The starting design is a 120-residue nanobody set against plastocyanin, a copper-binding electron carrier, from Betaproteobacteria. It uses all three CDRs and part of its framework to cover a patch of loops and neighboring strands.

Target: MQRRPFFGLLALPVSAAALLAPRVGAQSRAPHEVTISGMQFMPAELQVQSGETVRWTNQEKRTSHSLLFADQPESERLLPGEHWERRFDQAGDYPYVCGPHPDMKGRILVR

Starting nanobody: QVQLQESGGGLVQAGGSLRLSCAASGSDFTILNSGWYRQAPGKEREQVAGITLKGKTFYADSVKGRFTISRDNDTVYLQMNSLKPEDTAVYYCAALVVFESSPGDLYLYWGQGTQVTVSS

Predicted structure:
């Protein structure tokens, strides 16, 4: 009497493998970019979804900058070439300025 | 326009206390974020403490447990206890405001600074 049970290896549906395959890139949520150059935030206004991240990169040659929002401490100074990130979990309007250069204004609109 | 007036600076012995005050004046403004910065000679200005409209507070690690920020309407206070010579600096009040006439725009105002000197 053959006692060897049927191998369950064939029981894996092709659709299960498709569900496990390459969704990583779609889930990474690459940050939205704001460039700091010419004493400006570019773009000055940026719309993102809740849970998304914004990255500010200082592309000036000499000038440092910072991010000052109403709801948190001023960021550390960003020297040329440095970046700073913030994740926005709650929908709302998030205006900000550069601390040392308060006429430099930006806004993140979070849906 | 908003004007910020600091008071309460001066000379104090190490281990002593000072209380700084910052009164904001102007028309039709709301302070969203305010606090105290300091600048010692030859150093960059650093944030010491801050407080939001909802009362959330922030402190630099170097002052945590010794300094207390508080707010009463448009006046912000910094209670400085257990002062050390390294706390010697010009202290500046700063306020991030919105105006009723321009509610989407933030404006940052600074006081003129008040000297704090802590002698050993």
């Amino acid at each position: 009497m053959q006692r060897r049970p049927f191998f369950g290896l064939l029981a894996l549906p092709v659709s299960a493998a498709a569900l496990l395959a390459p969704r990583v890139g779609a889930q990474s949520r690459a940050p939205h970019e704001v460039t700091i150059s010419g004493m400006q935030f570019m773009p000055a206004e940026l719309q993102v979804q809740s849970g998304e991240t914004v990255r500010w990169t200082n592309q000036e040659k000499r000038t440092s900058h910072s991010l000052l929002f109403a709801d948190q401490p001023e960021s550390e100074r960003l020297l040329p070439g440095e970046h700073w990130e913030r994740r926005f979990d709650q929908a709302g309007d998030y205006p900000y300025v550069c601390g040392p250069h308060p006429d430099m204004k930006g806004r993140i609109l979070v849906r | 326009q908003v004007q910020l007036q600091e008071s309460g600076g001066g000379l104090v012995q190490a281990g002593g206390s000072l209380r700084l005050s910052c009164a904001a004046s102007g028309s039709d403004f709301t302070i969203l974020n305010s606090g105290w910065y300091r600048q010692a000679p030859g150093k960059e200005r650093e944030q010491v403490a801050g407080i939001t409209l909802k009362g959330k507070t922030f402190y630099a690690d170097s002052v945590k447990g010794r300094f207390t920020i508080s707010r009463d309407n448009d006046t912000v206070y910094l209670q400085m206890n257990s002062l050390k010579p390294e706390d010697t600096a010009v202290y500046y009040c700063a306020a991030l405001v919105v105006f009723e006439s321009s509610p989407g725009d933030l404006y940052l105002y600074w006081g003129q600074g008040t000297q704090v000197t802590v002698s050993s």

Residues are numbered sequentially along each chain, without an antibody numbering scheme. In CDR1, L32 and N33 meet the target loop around A70, while T52 and F58 of CDR2 cover its continuation, D71 to P73. Framework residues Y37 and Q47 hydrogen-bond to the target's E74. From CDR3, L96 touches the target's L68 and A70, L106 lies along the strands at P95 and K105, and L108 reaches toward G99 and P102.

All structures and outcomes here are model predictions, with no experimental testing behind them. Each design mutates the best sequence so far, called the template, and is compared with it.

## Design 1: L106F

In CDR3, L106 rests against the target's P95 and Y96, and its backbone hydrogen-bonds to the target's K105. The mutation L106F is predicted to diminish binding. Phenylalanine keeps the backbone bond and P95 but loses Y96, although the nanobody's L96 picks up the target's V97. A rigid ring may fit this strand surface less comfortably than leucine.

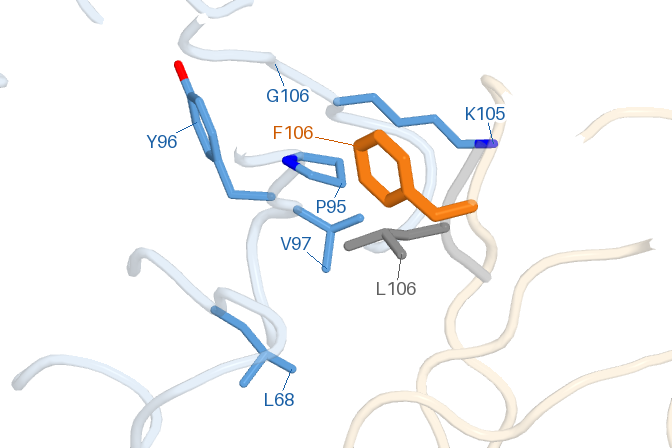
L106F beside the target's P95, Y96, V97 and K105, with the old side chain in gray, the new one in orange and target residues in blue. These views use one predicted model apiece and draw its polar contacts as dashes; the description keeps to bonds found in a majority of the models.

## Design 2: G104W

G104, also in CDR3, only grazes the target's P95. With G104W, the calculation sees essentially no difference. Tryptophan reaches the target's D93, but the nanobody's Q47 slips off P73 and its L96 off A70. The gain may simply offset the losses, and the starting design remains the template.

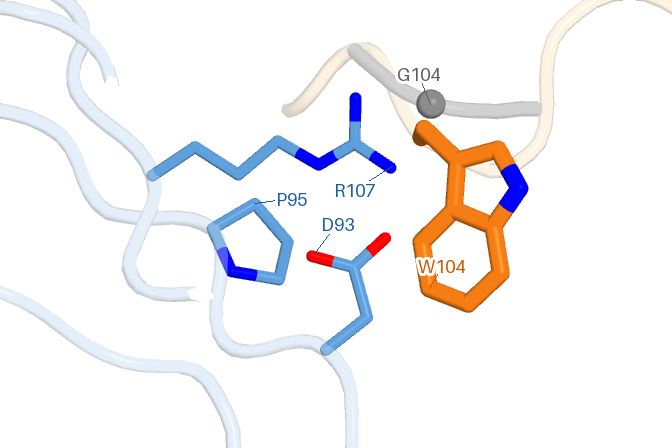
G104W with the target's D93, P95 and R107.

## Design 3: T52I and F58W

Both mutations fall in CDR2, where T52 touches the target's D71 and F58 covers Q72 and P73. By the model, this design is more likely to bind, and it becomes the template.

I52 stays on D71 and W58 centers on P73, while the nanobody's Q47 loses its hold on P73 and E74, and its L96 leaves A70. The contacts alone do not explain the gain. Aromatic rings stack well on proline, and the larger nonpolar side chains may bury the loop better, but neither mutation can be credited separately.

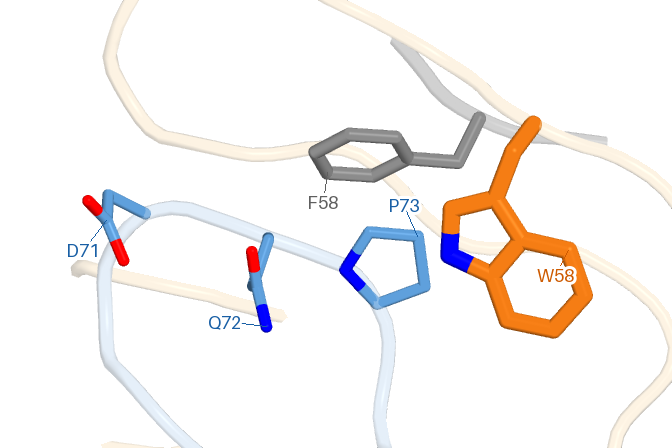
F58W with the target's D71, Q72 and P73.

## Design 4: N33D and L108F

N33 in CDR1 hydrogen-bonds to the target's backbone at F69 and Q72 and touches A70. L108 in CDR3 nestles among the target's L68, G99 and P102. Together, N33D and L108F are strongly disfavored by the calculation, which cannot place the nanobody reliably. Aspartate lacks asparagine's hydrogen-bond donor and brings negative charge near the target's D71, while phenylalanine may crowd its site. Either could be responsible.

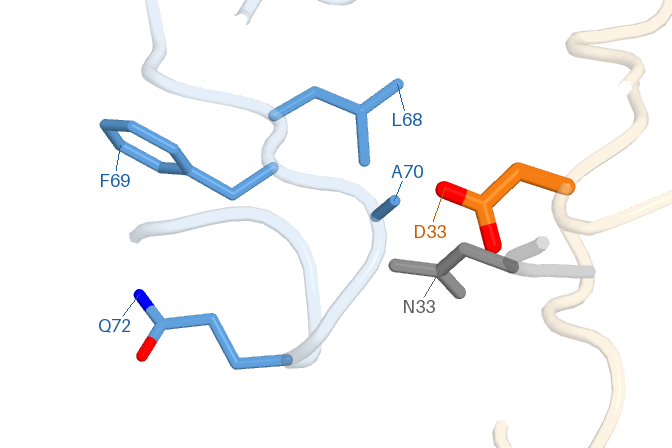
N33D with the target's L68, F69, A70 and Q72.

## Design 5: W58S and G104F

The template's W58 lies on the target's P73, and its G104 brushes P95. Combining W58S with G104F is predicted to diminish binding sharply. Serine still touches P73, and phenylalanine reaches the target's D93. The nanobody's I52 and K56 gain Q72 and P73 respectively, while N33 no longer leans on A70. Since a large ring at 104 was tolerated earlier, losing the tryptophan is the likelier cause.

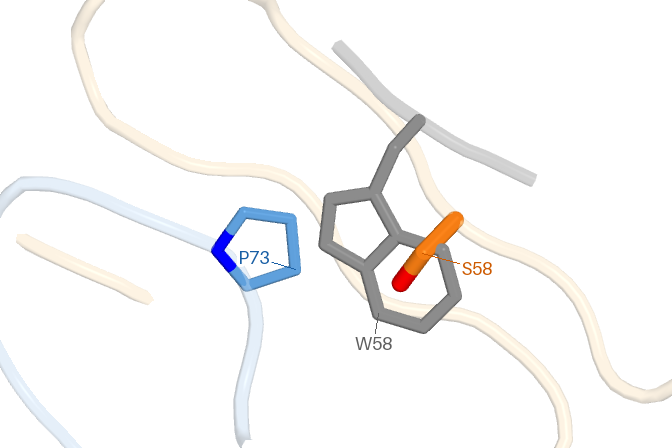
W58S with the target's P73.

## Design 6: I52K and W58Y

These mutations replace the CDR2 residues that sit on the target's D71 and P73. The result is far less likely to bind, by the model, and no dependable pose emerges. Lysine beside an aspartate looks attractive, but partly burying a charge is costly unless it pairs well. Tyrosine also offers less ring surface than tryptophan. Without a reliable structure, both explanations remain guesses.

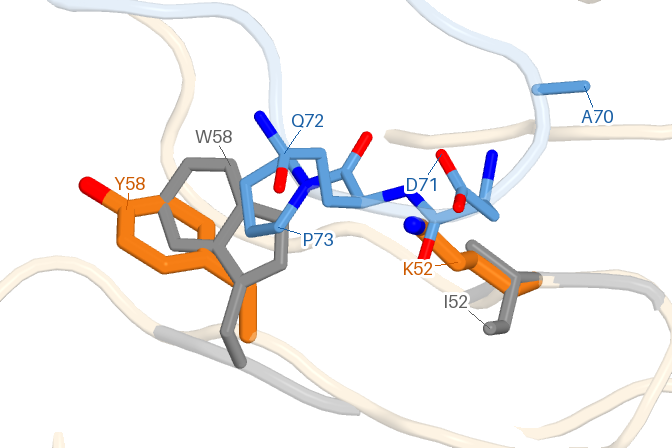
I52K and W58Y laid onto the template's pose, with the target's A70, D71, Q72 and P73.

## Design 7: N33L and L106Y

N33 bonds to the target backbone at F69 and Q72, while L106 touches the target's P95 and bonds to K105. With N33L and L106Y, predicted binding is about level with the template, which stays in place.

Leucine gives up the hydrogen bonds at 33 but keeps touching A70. Tyrosine retains the contacts at 106 and also reaches A70, and the nanobody's L96 and L108 gain A70 and V97 respectively. Extra packing may compensate for the lost bonds.

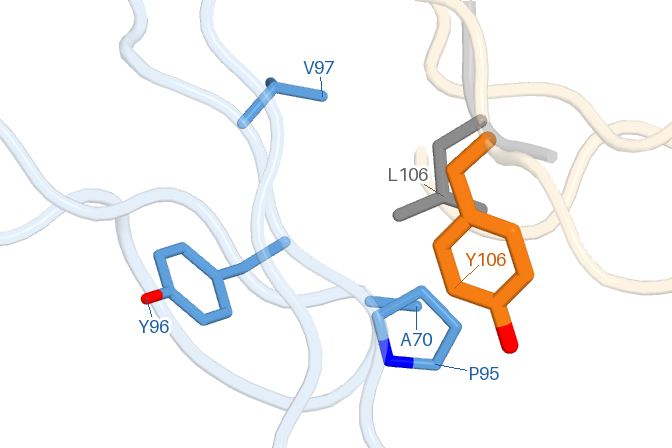
L106Y with the target's A70, P95, Y96 and V97.

## Design 8: L108Q

L108 occupies the largely nonpolar site formed by the target's L68, G99 and P102. The calculation disfavors L108Q. Glutamine keeps only P102 and makes no hydrogen bond to the target in return, which suggests that this site prefers a hydrophobic side chain.

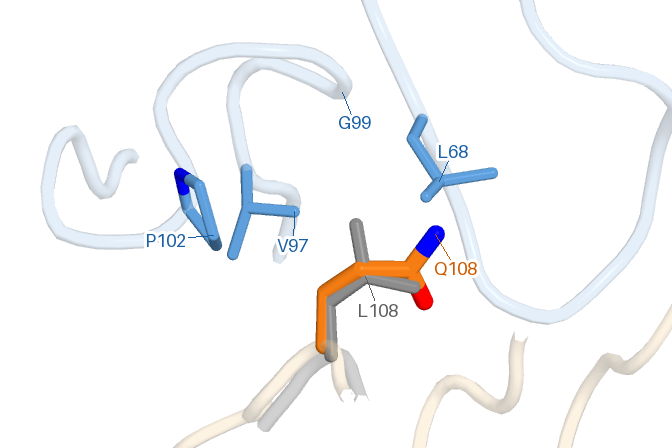
L108Q with the target's L68, V97, G99 and P102.

## Design 9: N33V and W58A

Here the mutations remove N33, with its bonds to the target's F69 and Q72, and W58, which covers P73. The model finds this design much less likely to bind. Valine touches the target's L68 and A70 without hydrogen bonding. Alanine still meets P73, and the nanobody's I52 extends to Q72 and P73. That added packing probably cannot replace both an amide and a large ring.

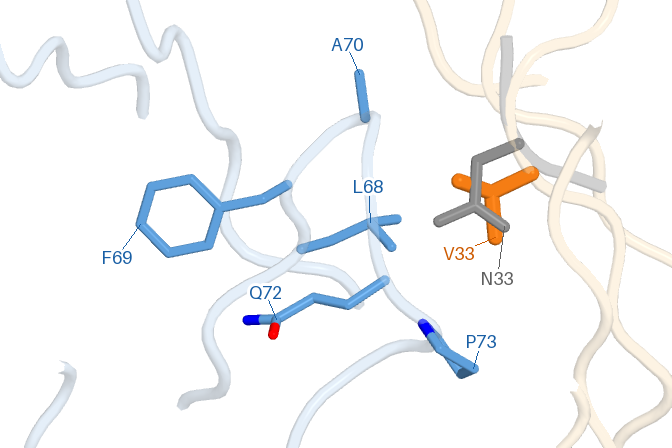
N33V with the target's L68, F69, A70, Q72 and P73.

## Design 10: W58V

This time W58, the residue over the target's P73, changes alone. W58V is predicted to diminish binding. Valine holds on to P73, and the nanobody's I52, L96 and L108 even gain the target's Q72, A70 and V97 respectively. What seems to matter is how broadly the proline is covered, and a small hydrophobic residue cannot match tryptophan.

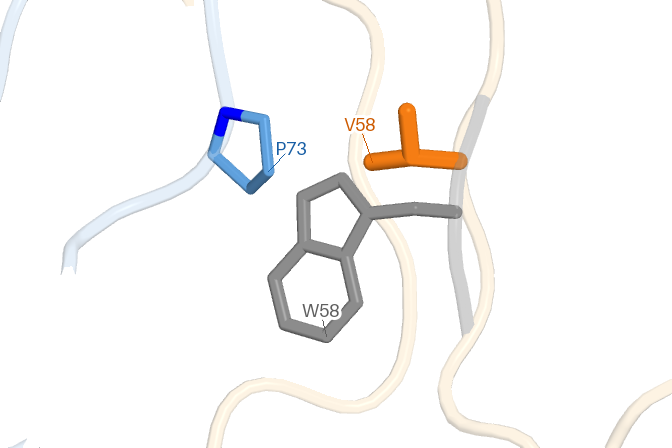
W58V with the target's P73.

## Design 11: L106T

L106 touches the target's P95, with its backbone bonded to K105. L106T is predicted to boost binding, so it joins I52 and W58 in a new template.

Threonine makes the same contacts as leucine, and the differences appear elsewhere. The nanobody's Q47 regains its bond to the E74 backbone, and L96 trades the target's L68 for F69 and A70. Threonine branches at its beta carbon, which favors an extended backbone, so it may steady CDR3 alongside the target's strand.

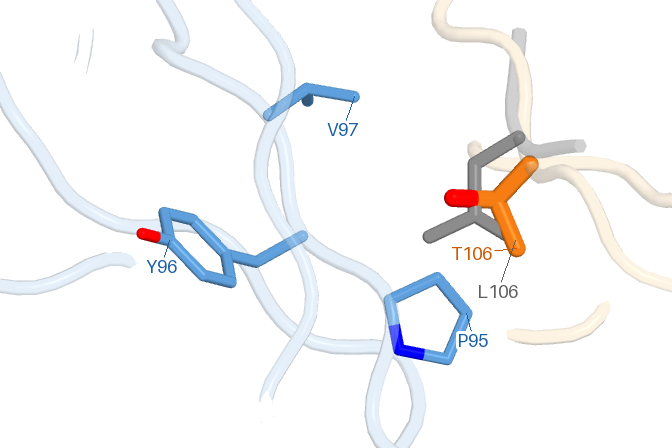
L106T with the target's P95, Y96 and V97.

## Design 12: W58A and T106L

In the current template, W58 spans the target's Q72 and P73, and T106 meets P95 and K105. The pairing of W58A with T106L is heavily disfavored by the calculation. Leucine preserves the contacts at 106, but alanine touches only P73. The nanobody's I52 and K56 gain contacts on that loop, while Q47 loses its E74 bond. The reversion undoes the previous gain, and removing the ring probably deepens the loss.

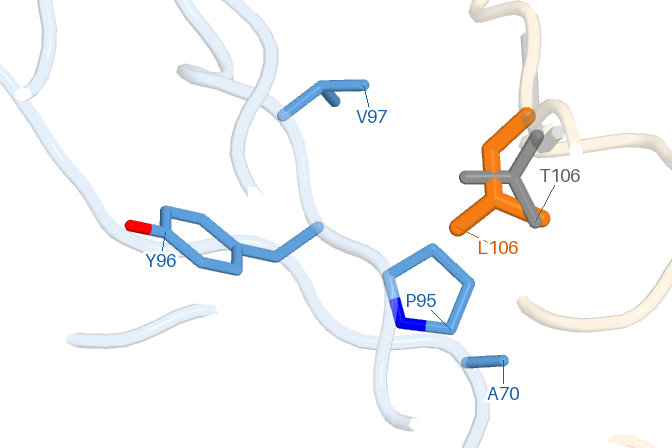
T106L with the target's A70, P95, Y96 and V97.

## Design 13: I52T and T106L

I52 sits against the target's D71, and T106 against P95. Returning both to their starting residues leaves a design less likely to bind, by the model. T52 still touches D71 and L106 adds the target's Y96, but the nanobody's L96 and L108 both lose V97. Leucine at 106 could account for the decline by itself, so the value of I52 remains unsettled.

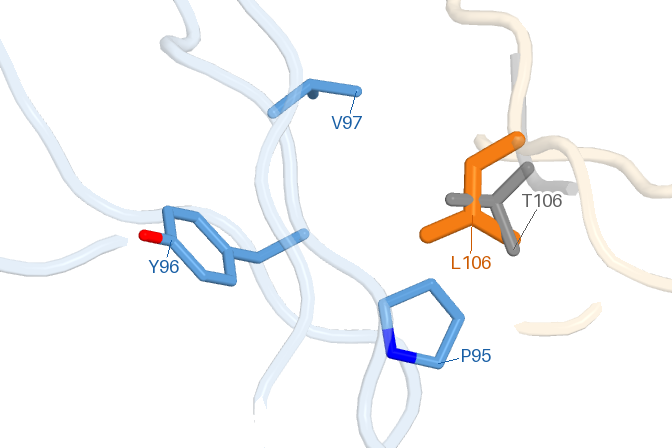
T106L with the target's P95, Y96 and V97.

## Design 14: N33G

N33G strips away the side chain that touches the target's A70 and bonds to F69 and Q72. Predicted binding falls steeply. Glycine scarcely reaches A70, and farther off, the nanobody's L108 and W110 both let go of the target's G99. Asparagine appears to help seat the whole interface. Leucine, tolerated alongside L106Y, at least filled the space, whereas glycine offers neither bonds nor bulk.

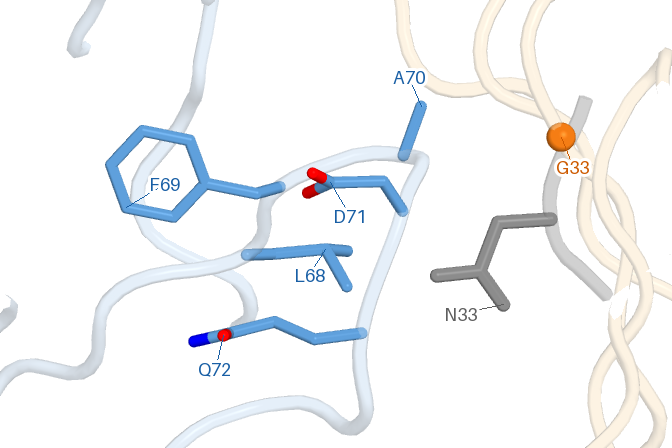
N33G with the target's L68, F69, A70, D71 and Q72.

## Design 15: T106I

T106 rests on the target's P95 and makes the backbone bond to K105. The calculation is about indifferent to T106I, and the template keeps threonine. Isoleucine preserves both contacts and adds the target's Y96 and V97, while the nanobody's Q47 loses its E74 bond. Isoleucine is also beta-branched, which suggests that shape matters more here than threonine's hydroxyl.

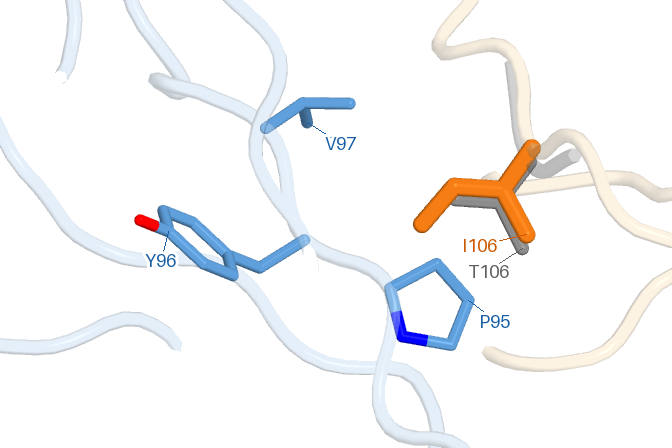
T106I with the target's P95, Y96 and V97.

## Design 16: T106E and Y107Q

These CDR3 neighbors both meet the target's K105, T106 through its backbone and Y107 by lying against it. T106 also touches P95. Mutating them to glutamate and glutamine is predicted to diminish binding greatly.

E106 keeps threonine's contacts, but Q107 hardly reaches the lysine. The nanobody's D105 gains a salt bridge to the target's K105, while its L96 loses F69 and its W110 loses the G99 bond. Lost aromatic packing, a charge beside P95, or both may outweigh the new bridge.

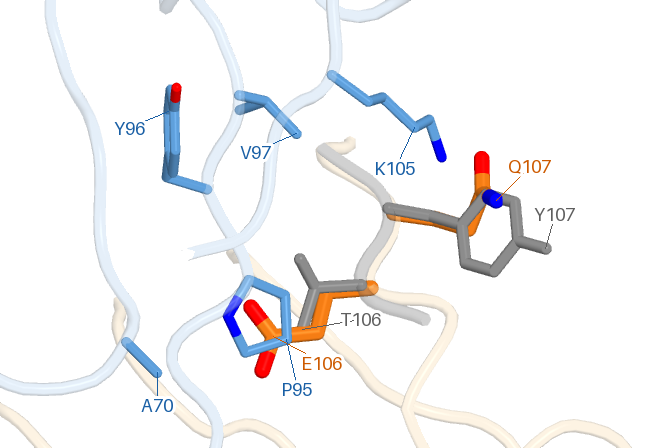
T106E and Y107Q with the target's A70, P95, Y96, V97 and K105.

## What the predictions favor

The best design overall is design 11, carrying T52I, F58W and L106T. It is far more likely to bind than the starting nanobody, by the model, and its interface is predicted with confidence.

Final nanobody: QVQLQESGGGLVQAGGSLRLSCAASGSDFTILNSGWYRQAPGKEREQVAGIILKGKTWYADSVKGRFTISRDNDTVYLQMNSLKPEDTAVYYCAALVVFESSPGDTYLYWGQGTQVTVSS

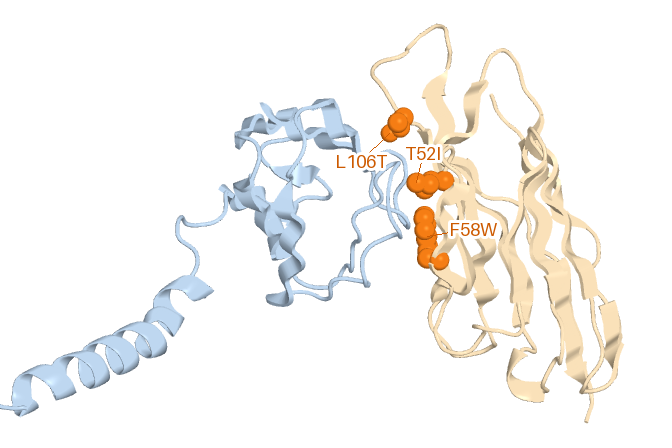
The final complex, with the target in pale blue, the nanobody in pale orange and side chains that differ from the start as orange spheres.

Along the target's loop from F69 to P73, the predictions favor asparagine at nanobody position 33 to bond with the backbone, and tryptophan at 58 to cover the proline. Isoleucine at 52 accompanies them, though it is never tested alone. On the strands, they favor beta-branched threonine or isoleucine at 106, with its backbone bonded to the target's K105 and the nanobody's Y107 lying against that lysine. Leucine at 108 suits the nonpolar site around the target's L68 and P102.

Polar contacts complete the modelled interface. The nanobody's Y37 and Q47 bond to the target's E74 and its W110 to G99, while its E44 and D105 form salt bridges with the target's R77 and R107.

The predictions argue against small residues at 58, glycine at 33, phenylalanine at 106 and glutamine at 108, and extra bulk at 104 brings no predicted benefit. New charges at 33, 52 and 106 also call for caution, since each appears in a strongly disfavored design, though always alongside a second mutation.